The binder covered a surface of the target, a DUF86 domain-containing protein, formed by two helical stretches and the loop between them. This surface combined exposed hydrophobic side chains with charged and polar groups. The binder was a 67-residue minibinder that met it mainly through its first two helices. All structures and binding outcomes described here were computed, and none was measured.

Target sequence: MKDIKPFLRHIIDECEYLENASRNLEFEQFIKDETLKRAFVRSLEIIGEAAKNIPDDIKNKYKHIPWKQIAGLRDVLIHKYFGVDYKNVWKIVKEDIPKLKEDISKILEGLK

Starting binder sequence: SRNMSPKVKEFLKFLEGKIKDADNEEEAVETVKFFLGLVQPGFTDEEVEIIREEAREIIKEVMEARQ

This is the structural model for those sequences.
């Protein structure tokens, strides 16, 4: 019914940005860079928003993807009064984002 | 203050929604750890302990209601 491919592409695009921006970056550089910190948080917010638009029938086929955590990223990060642990933002970007890109790419391939 | 601030109450309301959305207790616990870990610097150590305790009670209540 609704075409979900744009939402999958949005996730992939943000993951690519995060991978590219962090590839030759050290945590010490990241944590001191207010622009990069804002950009990384914004990318995670976009990923979370796009994930909310993925139908449950797709999510049920790919249960190994932590959809509920991903979808909650926007809700928690947009709340500036909660604070943000940029160490954990960095860990998500370095440790989780590459796998997420791969998994979402497989979903997009399966829709062809 | 030792009472729950509006910020703590709002975060607990967010966590309650995620706990109710979890498939089981293990997922609920992992979800709380994930989100609290992401925003923990916005809270004092005392507030973090309140959040942990209140989230534990919410998990217990939600899981018991399913039985």
């Amino acid at each position: 019914m609704k075409d979900i491919k744009p939402f999958l592409r949005h996730i992939i695009d943000e993951c690519e940005y995060l991978e590219n921006a962090s590839r030759n970056l050290e945590f010490e550089q990241f944590i001191k860079d207010e622009t990069l910190k804002r950009a990384f948080v914004r990318s995670l917010e976009i990923i979370g928003e796009a994930a909310k638009n993925i139908p449950d029938d797709i999510k049920n086929k790919y249960k190994h993807i932590p959809w509920k955590q991903i979808a909650g990223l926007r809700d928690v990060l947009i709340h500036k009064y909660f604070g943000v642990d940029y160490k954990n933002v960095w860990k998500i970007v370095k440790e989780d984002i590459p796998k997420l890109k791969e998994d979402i790419s497989k979903i997009l391939e399966g829709l062809k | 203050s030792r009472n729950m601030s509006p910020k703590v109450k709002e975060f607990l309301k967010f966590l309650e929604g995620k706990i109710k959305d979890a498939d089981n207790e293990e997922e609920a616990v992992e979800t709380v750890k994930f989100f609290l870990g992401l925003v923990q610097p916005g809270f004092t150590d005392e507030e973090v302990e309140i959040i942990r305790e209140e989230a534990r009670e919410i998990i217990k209540e939600v899981m018991e209601a399913r039985q």

The site ran from Lys68 to Ile92 of the target, so residues numbered 68 or above are the target's and those with lower numbers are the binder's. Each trial made one substitution in the parent sequence, meaning the best design up to that point, and was compared with it.

## Trial 1: Lys18 to Gln

Lys18, in the binder's first helix, formed a salt bridge with target Asp75. Changing it to Gln increased predicted affinity, and the variant became the parent sequence. Gln18 lay against Lys68 and hydrogen-bonded to its backbone, while binder Phe14 and Leu38 gained contacts with Gly72 and Asn88, respectively. The salt bridges from Asp23 and Glu27 to Lys68 were lost. A neutral amide may have suited the neighborhood of Lys68 better than another positive charge.

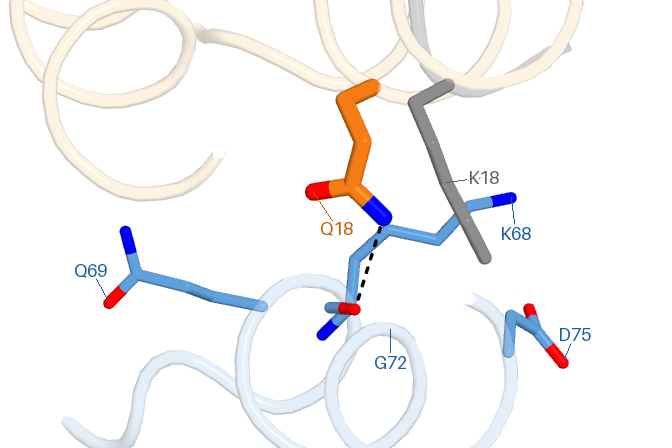
Lys18 to Gln near target Lys68, Gln69, Gly72 and Asp75, with the old side chain in gray, the new one in orange and target residues in blue. These views use one predicted model apiece and draw its polar contacts as dashes; a bond that most other predictions lack is treated as absent in the text.

## Trial 2: Glu49 to Lys

Glu49, in the third helix, had no lasting contact with the target and was replaced by Lys. Computed binding was essentially unchanged, and the parent sequence was retained. Lys49 also stayed clear of the target, which probably explains why reversing the charge mattered so little.

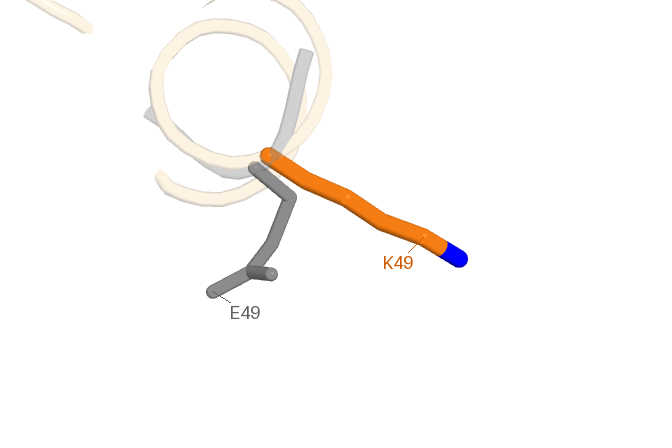
Glu49 to Lys, with no target residue near enough to be drawn.

## Trial 3: Thr31 to Leu

Thr31, in the second helix, only grazed target Gln69. With Leu in its place, computed binding went up, and the substitution was carried forward. Leu31 rested against both Lys68 and Gln69, and Asp23 and Glu27 recovered their salt bridges to Lys68. The Gln18 hydrogen bond and contacts with Gly72 and Leu77 were lost. Lysine and glutamine have nonpolar stems beneath their polar tips, and the longer leucine probably covered these while helping to position Lys68 near the binder's acidic residues.

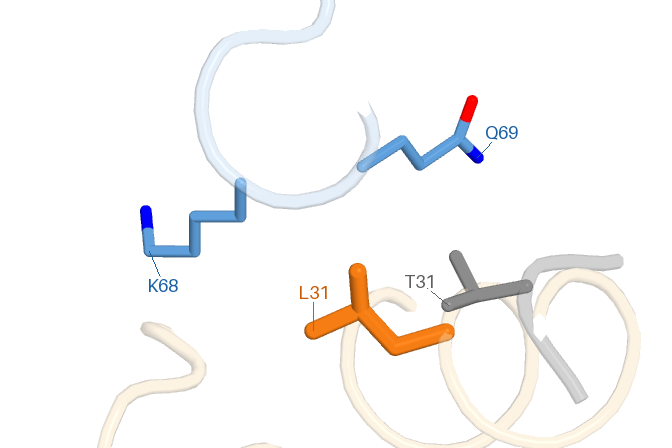
Thr31 to Leu beside target Lys68 and Gln69.

## Trial 4: Ala22 to Phe

Ala22, in the loop between the first two helices, was in marginal contact with target Lys68. Its substitution by Phe caused a large decrease in predicted affinity and was not kept. The ring made no more contact than alanine had, and neighboring Asp23 lost its salt bridge to Lys68. The added bulk may have distorted the loop that presented this aspartate.

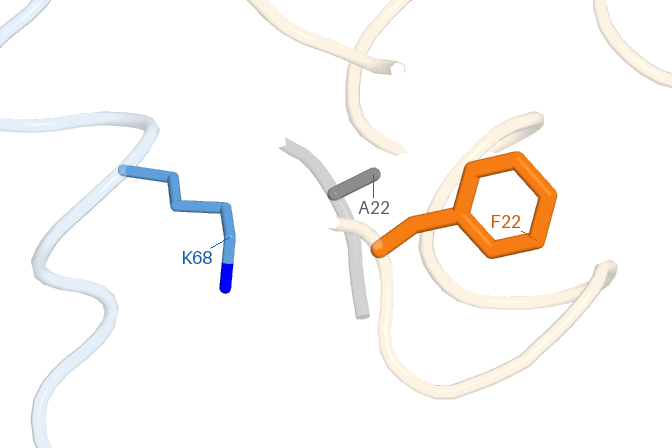
Ala22 to Phe near target Lys68.

## Trial 5: Val39 to Phe

Val39, in the second helix, sat against target Val76, Phe82 and Gly83 before it was changed to Phe. Computed binding went down sharply, so the parent sequence stood. Phe39 touched only Val76, and binder Lys7 lost its hydrogen bond to the Tyr81 backbone. The ring was probably too large for the space and shifted the binder relative to the target's loop.

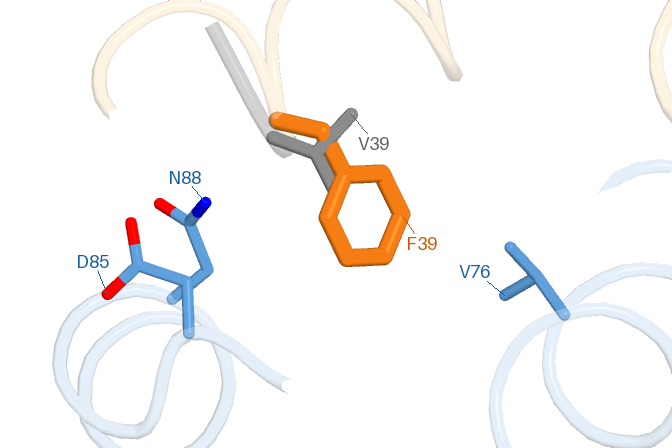
Val39 to Phe with target Val76, Asp85 and Asn88, the old binder superimposed on the new pose.

## Trial 6: Phe34 to Leu

Phe34, in the second helix, contacted Gln69, Leu73 and Ile92, bridging the target's two helical stretches. Predicted affinity decreased greatly when it became Leu, and the variant was dropped. Leu34 kept only Gln69, although Leu38 gained a contact with Asn88. Hydrophobicity alone seemed insufficient here, as the smaller side chain no longer reached Leu73 and Ile92.

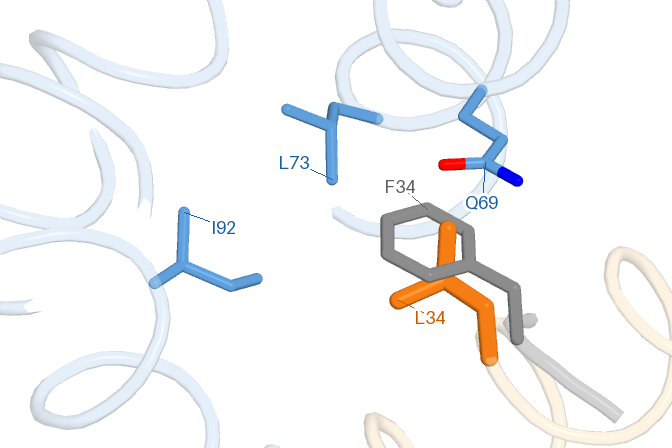
Phe34 to Leu facing target Gln69, Leu73 and Ile92.

## Trial 7: Phe43 to Met

Phe43, in the loop after the second helix, brushed against target Phe82. Substituting Met lowered computed binding, and Phe43 was retained. Met43 made fuller contact with Phe82, as did Val8, while Glu10 and Phe11 moved against Tyr81. However, Lys7 lost its hold on Tyr81 and Glu10 left Phe82. This mixed exchange did not clearly explain the decrease; the original ring may have supported the binder's own fold.

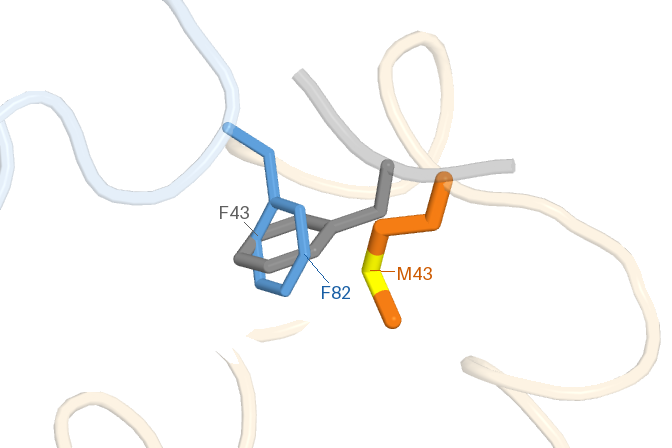
Phe43 to Met next to target Phe82.

## Trial 8: Phe11 to Gln

Phe11, in the first helix, lay against Phe82 in the target's loop and was exchanged for Gln. Predicted affinity increased, making this variant the new parent sequence. Gln11 hydrogen-bonded to Lys80, Pro41 met Gly83, Gly42 formed a backbone hydrogen bond with Gly83, and Leu38 contacted Asn88. Binder Lys7 let go of Tyr81 and Phe82. Removing the ring may have allowed the target's loop to settle against the end of the second helix, outweighing the lost aromatic contact.

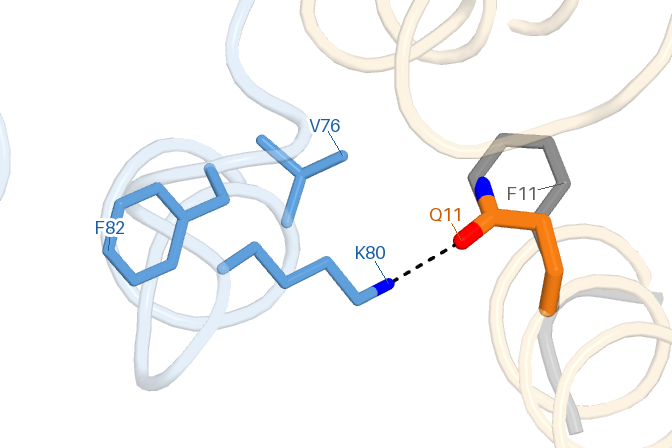
Phe11 to Gln with target Val76, Lys80 and Phe82.

## Trial 9: Leu31 to Val

Leu31, which covered target Lys68 and Gln69, was shortened to Val. A steep drop in computed binding followed, and the parent sequence was kept. Val31 reached only Gln69, and Glu27 no longer lay along Lys68. A new contact between Phe14 and Gly72 and a hydrogen bond from the Asp21 backbone to Lys68 did not compensate. Like the original threonine, valine is short and branches close to the backbone, so it probably lacked the reach of leucine and suited the helix less well.

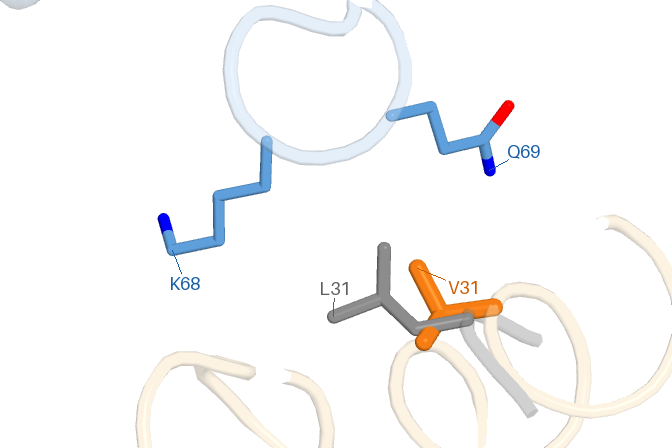
Leu31 to Val beside target Lys68 and Gln69.

## Trial 10: Leu38 to Ala

Leu38, in the second helix, touched target Asn88 and Ile92 and shared a backbone hydrogen bond with Asp85. Truncating it to Ala decreased predicted affinity substantially, and the substitution was discarded. The variant could not be placed reliably on the target, so no new contacts could be assigned. Alanine retains the same backbone groups, which suggested that the leucine side chain was needed to anchor this part of the helix.

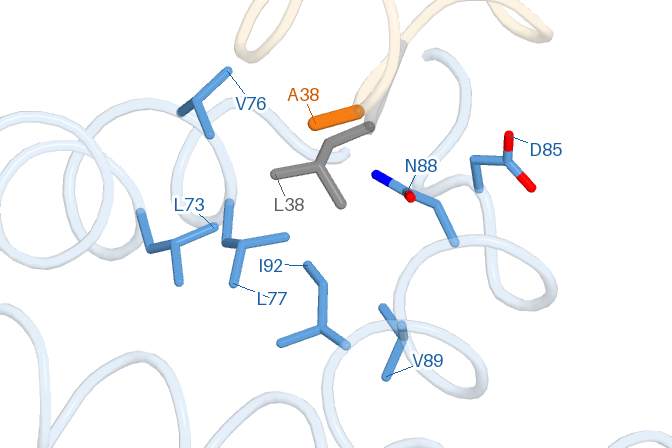
Leu38 to Ala with target residues including Leu73, Asp85, Asn88 and Ile92.

## Trial 11: Phe35 to Tyr

Phe35, in the second helix, lay across target Gln69, Gly72 and Val76. On its conversion to Tyr, computed binding went down, leaving the parent sequence in place. Tyr35 preserved those contacts and added hydrogen bonds to the backbone of Lys68, Gln69 and Gly72. Backbone groups in a helix are largely hydrogen-bonded already, so the new bonds may not have repaid the cost of removing the hydroxyl from water.

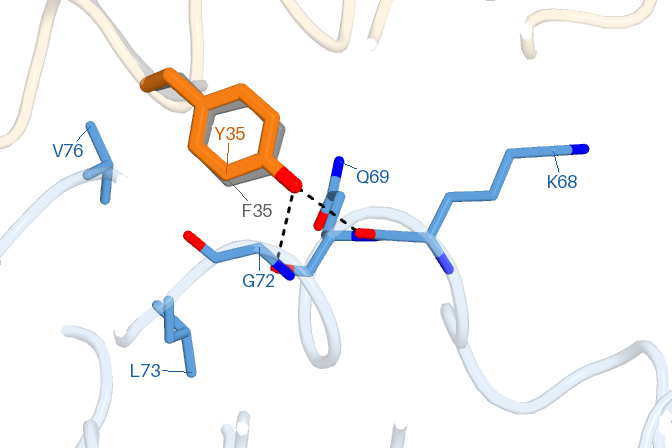
Phe35 to Tyr against target Lys68, Gln69, Gly72, Leu73 and Val76.

## Trial 12: Phe35 to Met

The same Phe35, spanning Gln69, Gly72 and Val76, was next replaced by Met. The decrease in predicted affinity was large, and the variant was set aside. Met35 touched the same residues and Leu38 gained Val76, but Gln11 lost its bond to Lys80, and Pro41 and Gly42 both disengaged from Gly83. Glycine leaves a flat opening on a helix, and a rigid ring probably filled the one at Gly72 better than a flexible chain, steadying more distant contacts too.

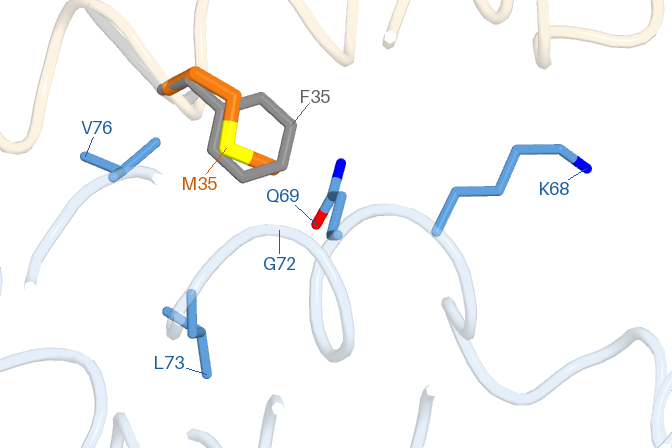
Phe35 to Met against target Lys68, Gln69, Gly72, Leu73 and Val76.

## Trial 13: Phe35 to Gln

In this trial Gln took the place of Phe35 over Gln69, Gly72 and Val76. Computed binding fell far below that of the parent sequence, which was retained. Gln35 contacted only Val76, and Pro41 again lost Gly83. Tyrosine had cost less than either methionine or glutamine, suggesting that this patch favored a flat aromatic ring, preferably without a polar tip.

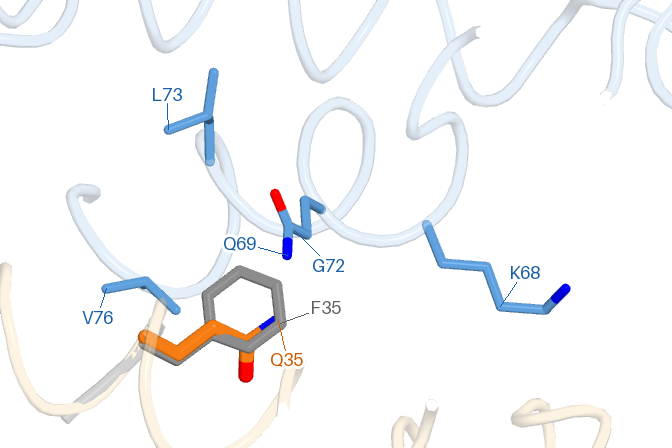
Phe35 to Gln against target Lys68, Gln69, Gly72, Leu73 and Val76.

## Trial 14: Leu31 to Asp

Leu31, in contact with target Lys68 and Gln69, was changed to Asp. Predicted affinity decreased, and the leucine stayed. Asp31 hydrogen-bonded to Gln69 but formed no salt bridge with Lys68, and Glu27 lost its close packing with that lysine. The hydrogen bond may explain why aspartate cost less than valine, but it apparently could not replace the nonpolar cover provided by leucine.

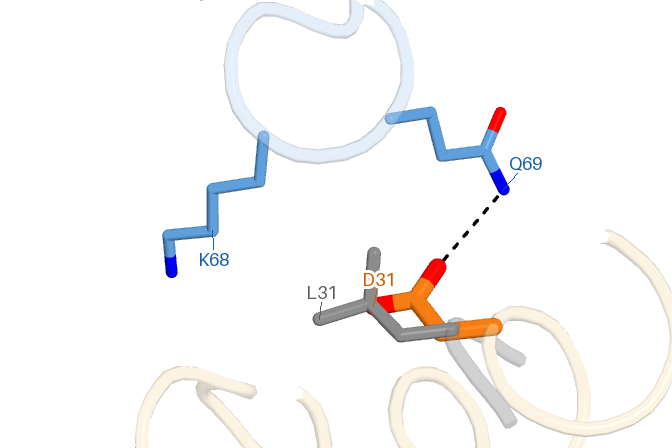
Leu31 to Asp beside target Lys68 and Gln69.

## Trial 15: Phe34 to His

His was substituted for Phe34, the residue that spanned target Gln69, Leu73 and Ile92. This sent computed binding down and was not carried forward. His34 touched Gln69 and hydrogen-bonded to its backbone but, like leucine, missed Leu73 and Ile92. Its flat ring or its hydrogen bond may have made the loss smaller than with leucine, yet both results pointed to a need for a large nonpolar ring.

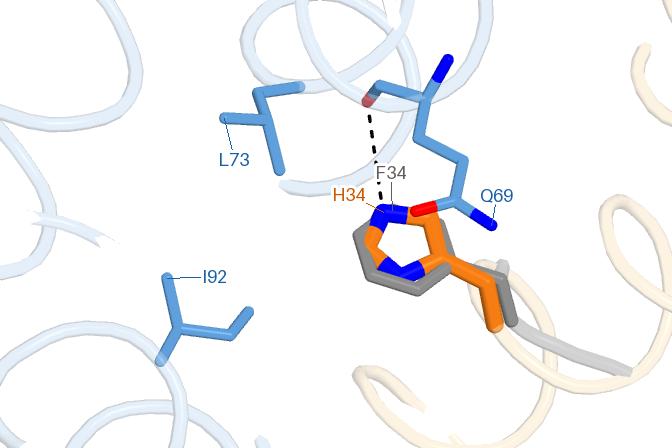
Phe34 to His facing target Gln69, Leu73 and Ile92.

## Trial 16: Pro41 to Leu

Pro41, near the end of the second helix, nestled against Gly83, Val84 and Asp85 in the target's loop. Replacing it with Leu reduced predicted affinity severely, so the parent sequence was kept. The modelled complex was too uncertain for its contacts to be interpreted. Proline's compact ring restricts the backbone, and it may have both fitted the loop and held neighboring Gly42 in position to bond with Gly83.

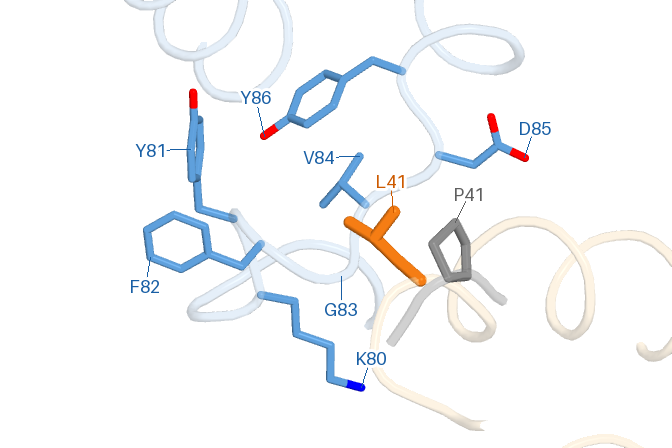
Pro41 to Leu along the target segment from Lys80 to Tyr86, the variant superimposed on the earlier design's pose.

## Trial 17: Asp21 to Ser

Asp21, at the end of the first helix, had only slight contact with target Lys68 and was changed to Ser. Computed binding stayed about level, and the substitution was not adopted. Ser21 made somewhat fuller contact with Lys68. The aspartate's charge was probably dispensable because Asp23 and Glu27 already paired with that lysine.

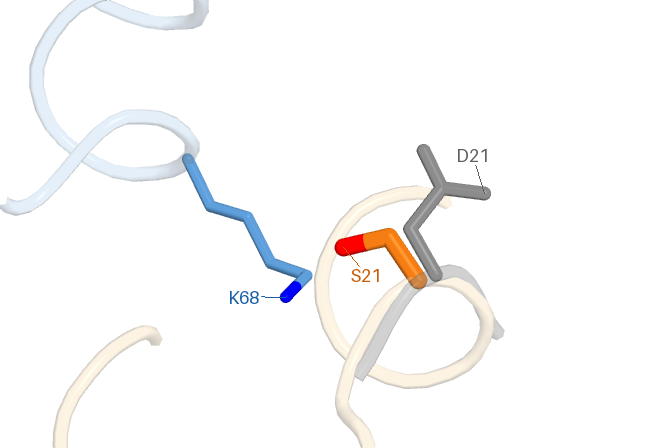
Asp21 to Ser near target Lys68.

## Trial 18: Glu30 to Asn

Glu30, in the second helix, skimmed target Gln69. Exchanging it for Asn left predicted affinity much as it was, and the parent sequence remained. Asn30 was similarly peripheral. The hydrogen bond between Gln11 and Lys80 disappeared without evident cost, suggesting that this bond alone did not account for the benefit of Gln11.

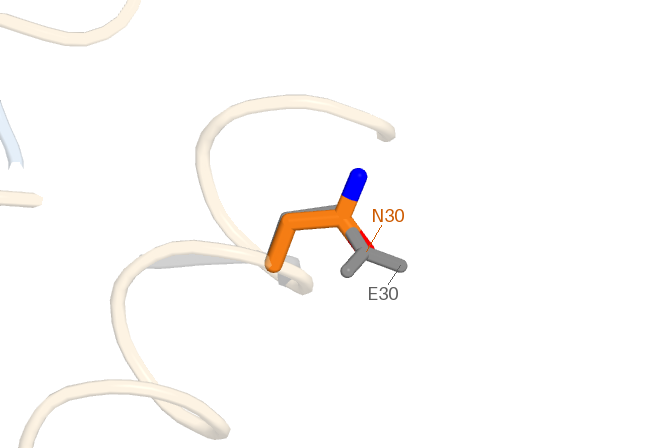
Glu30 to Asn, with no target residue within drawing range.

## Trial 19: Asp21 to Met

Asp21, on the fringe of target Lys68, was this time replaced by Met. There was no appreciable change in computed binding, and Asp21 was retained. Met21 also made only glancing contact with Lys68. The similar results for acidic, small polar and hydrophobic side chains implied that this side chain contributed little to the interface.

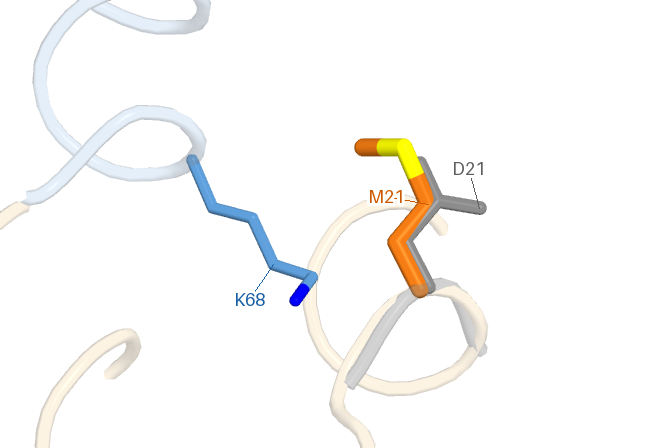
Asp21 to Met near target Lys68.

## The resulting design and the target's preferences

The best design overall came from trial 8 and carried Lys18 to Gln, Thr31 to Leu and Phe11 to Gln. Its predicted affinity was far higher than that of the starting binder, and its interface was modelled with confidence.

Final binder sequence: SRNMSPKVKEQLKFLEGQIKDADNEEEAVELVKFFLGLVQPGFTDEEVEIIREEAREIIKEVMEARQ

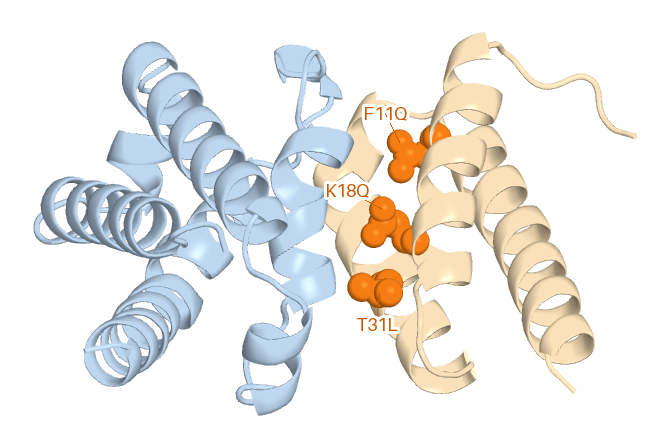
The whole final complex, with the target in pale blue, the binder in pale orange and the side chains that differ from the start as orange spheres.

The predictions favored an interface carried by nonpolar residues along the binder's second helix. The preferred side chains were leucine at position 31 to cover target Lys68 and Gln69, phenylalanine at 34 to reach Leu73 and Ile92, phenylalanine at 35 over Gly72 and Val76, and leucine at 38 against Asn88 and Ile92. Compact residues were favored toward the target's loop, with valine at 39 and proline at 41, where backbone hydrogen bonds from Gly37, Leu38 and Gly42 also joined the two proteins.

Around this core, glutamine was preferred to phenylalanine at position 11 and to lysine at 18. Asp23 and Glu27 paired with Lys68, and Phe14 lay against Asp75 and Val76, although none of the three was tested by substitution. Positions 21, 30 and 49 tolerated the changes tried. The predictions argued against adding bulk at 22, 39 or 41, giving up the ring at 43, shortening the side chains at 31, 34 or 38, and trading a well-fitted nonpolar side chain on the second helix for a polar one, even when it brought new hydrogen bonds.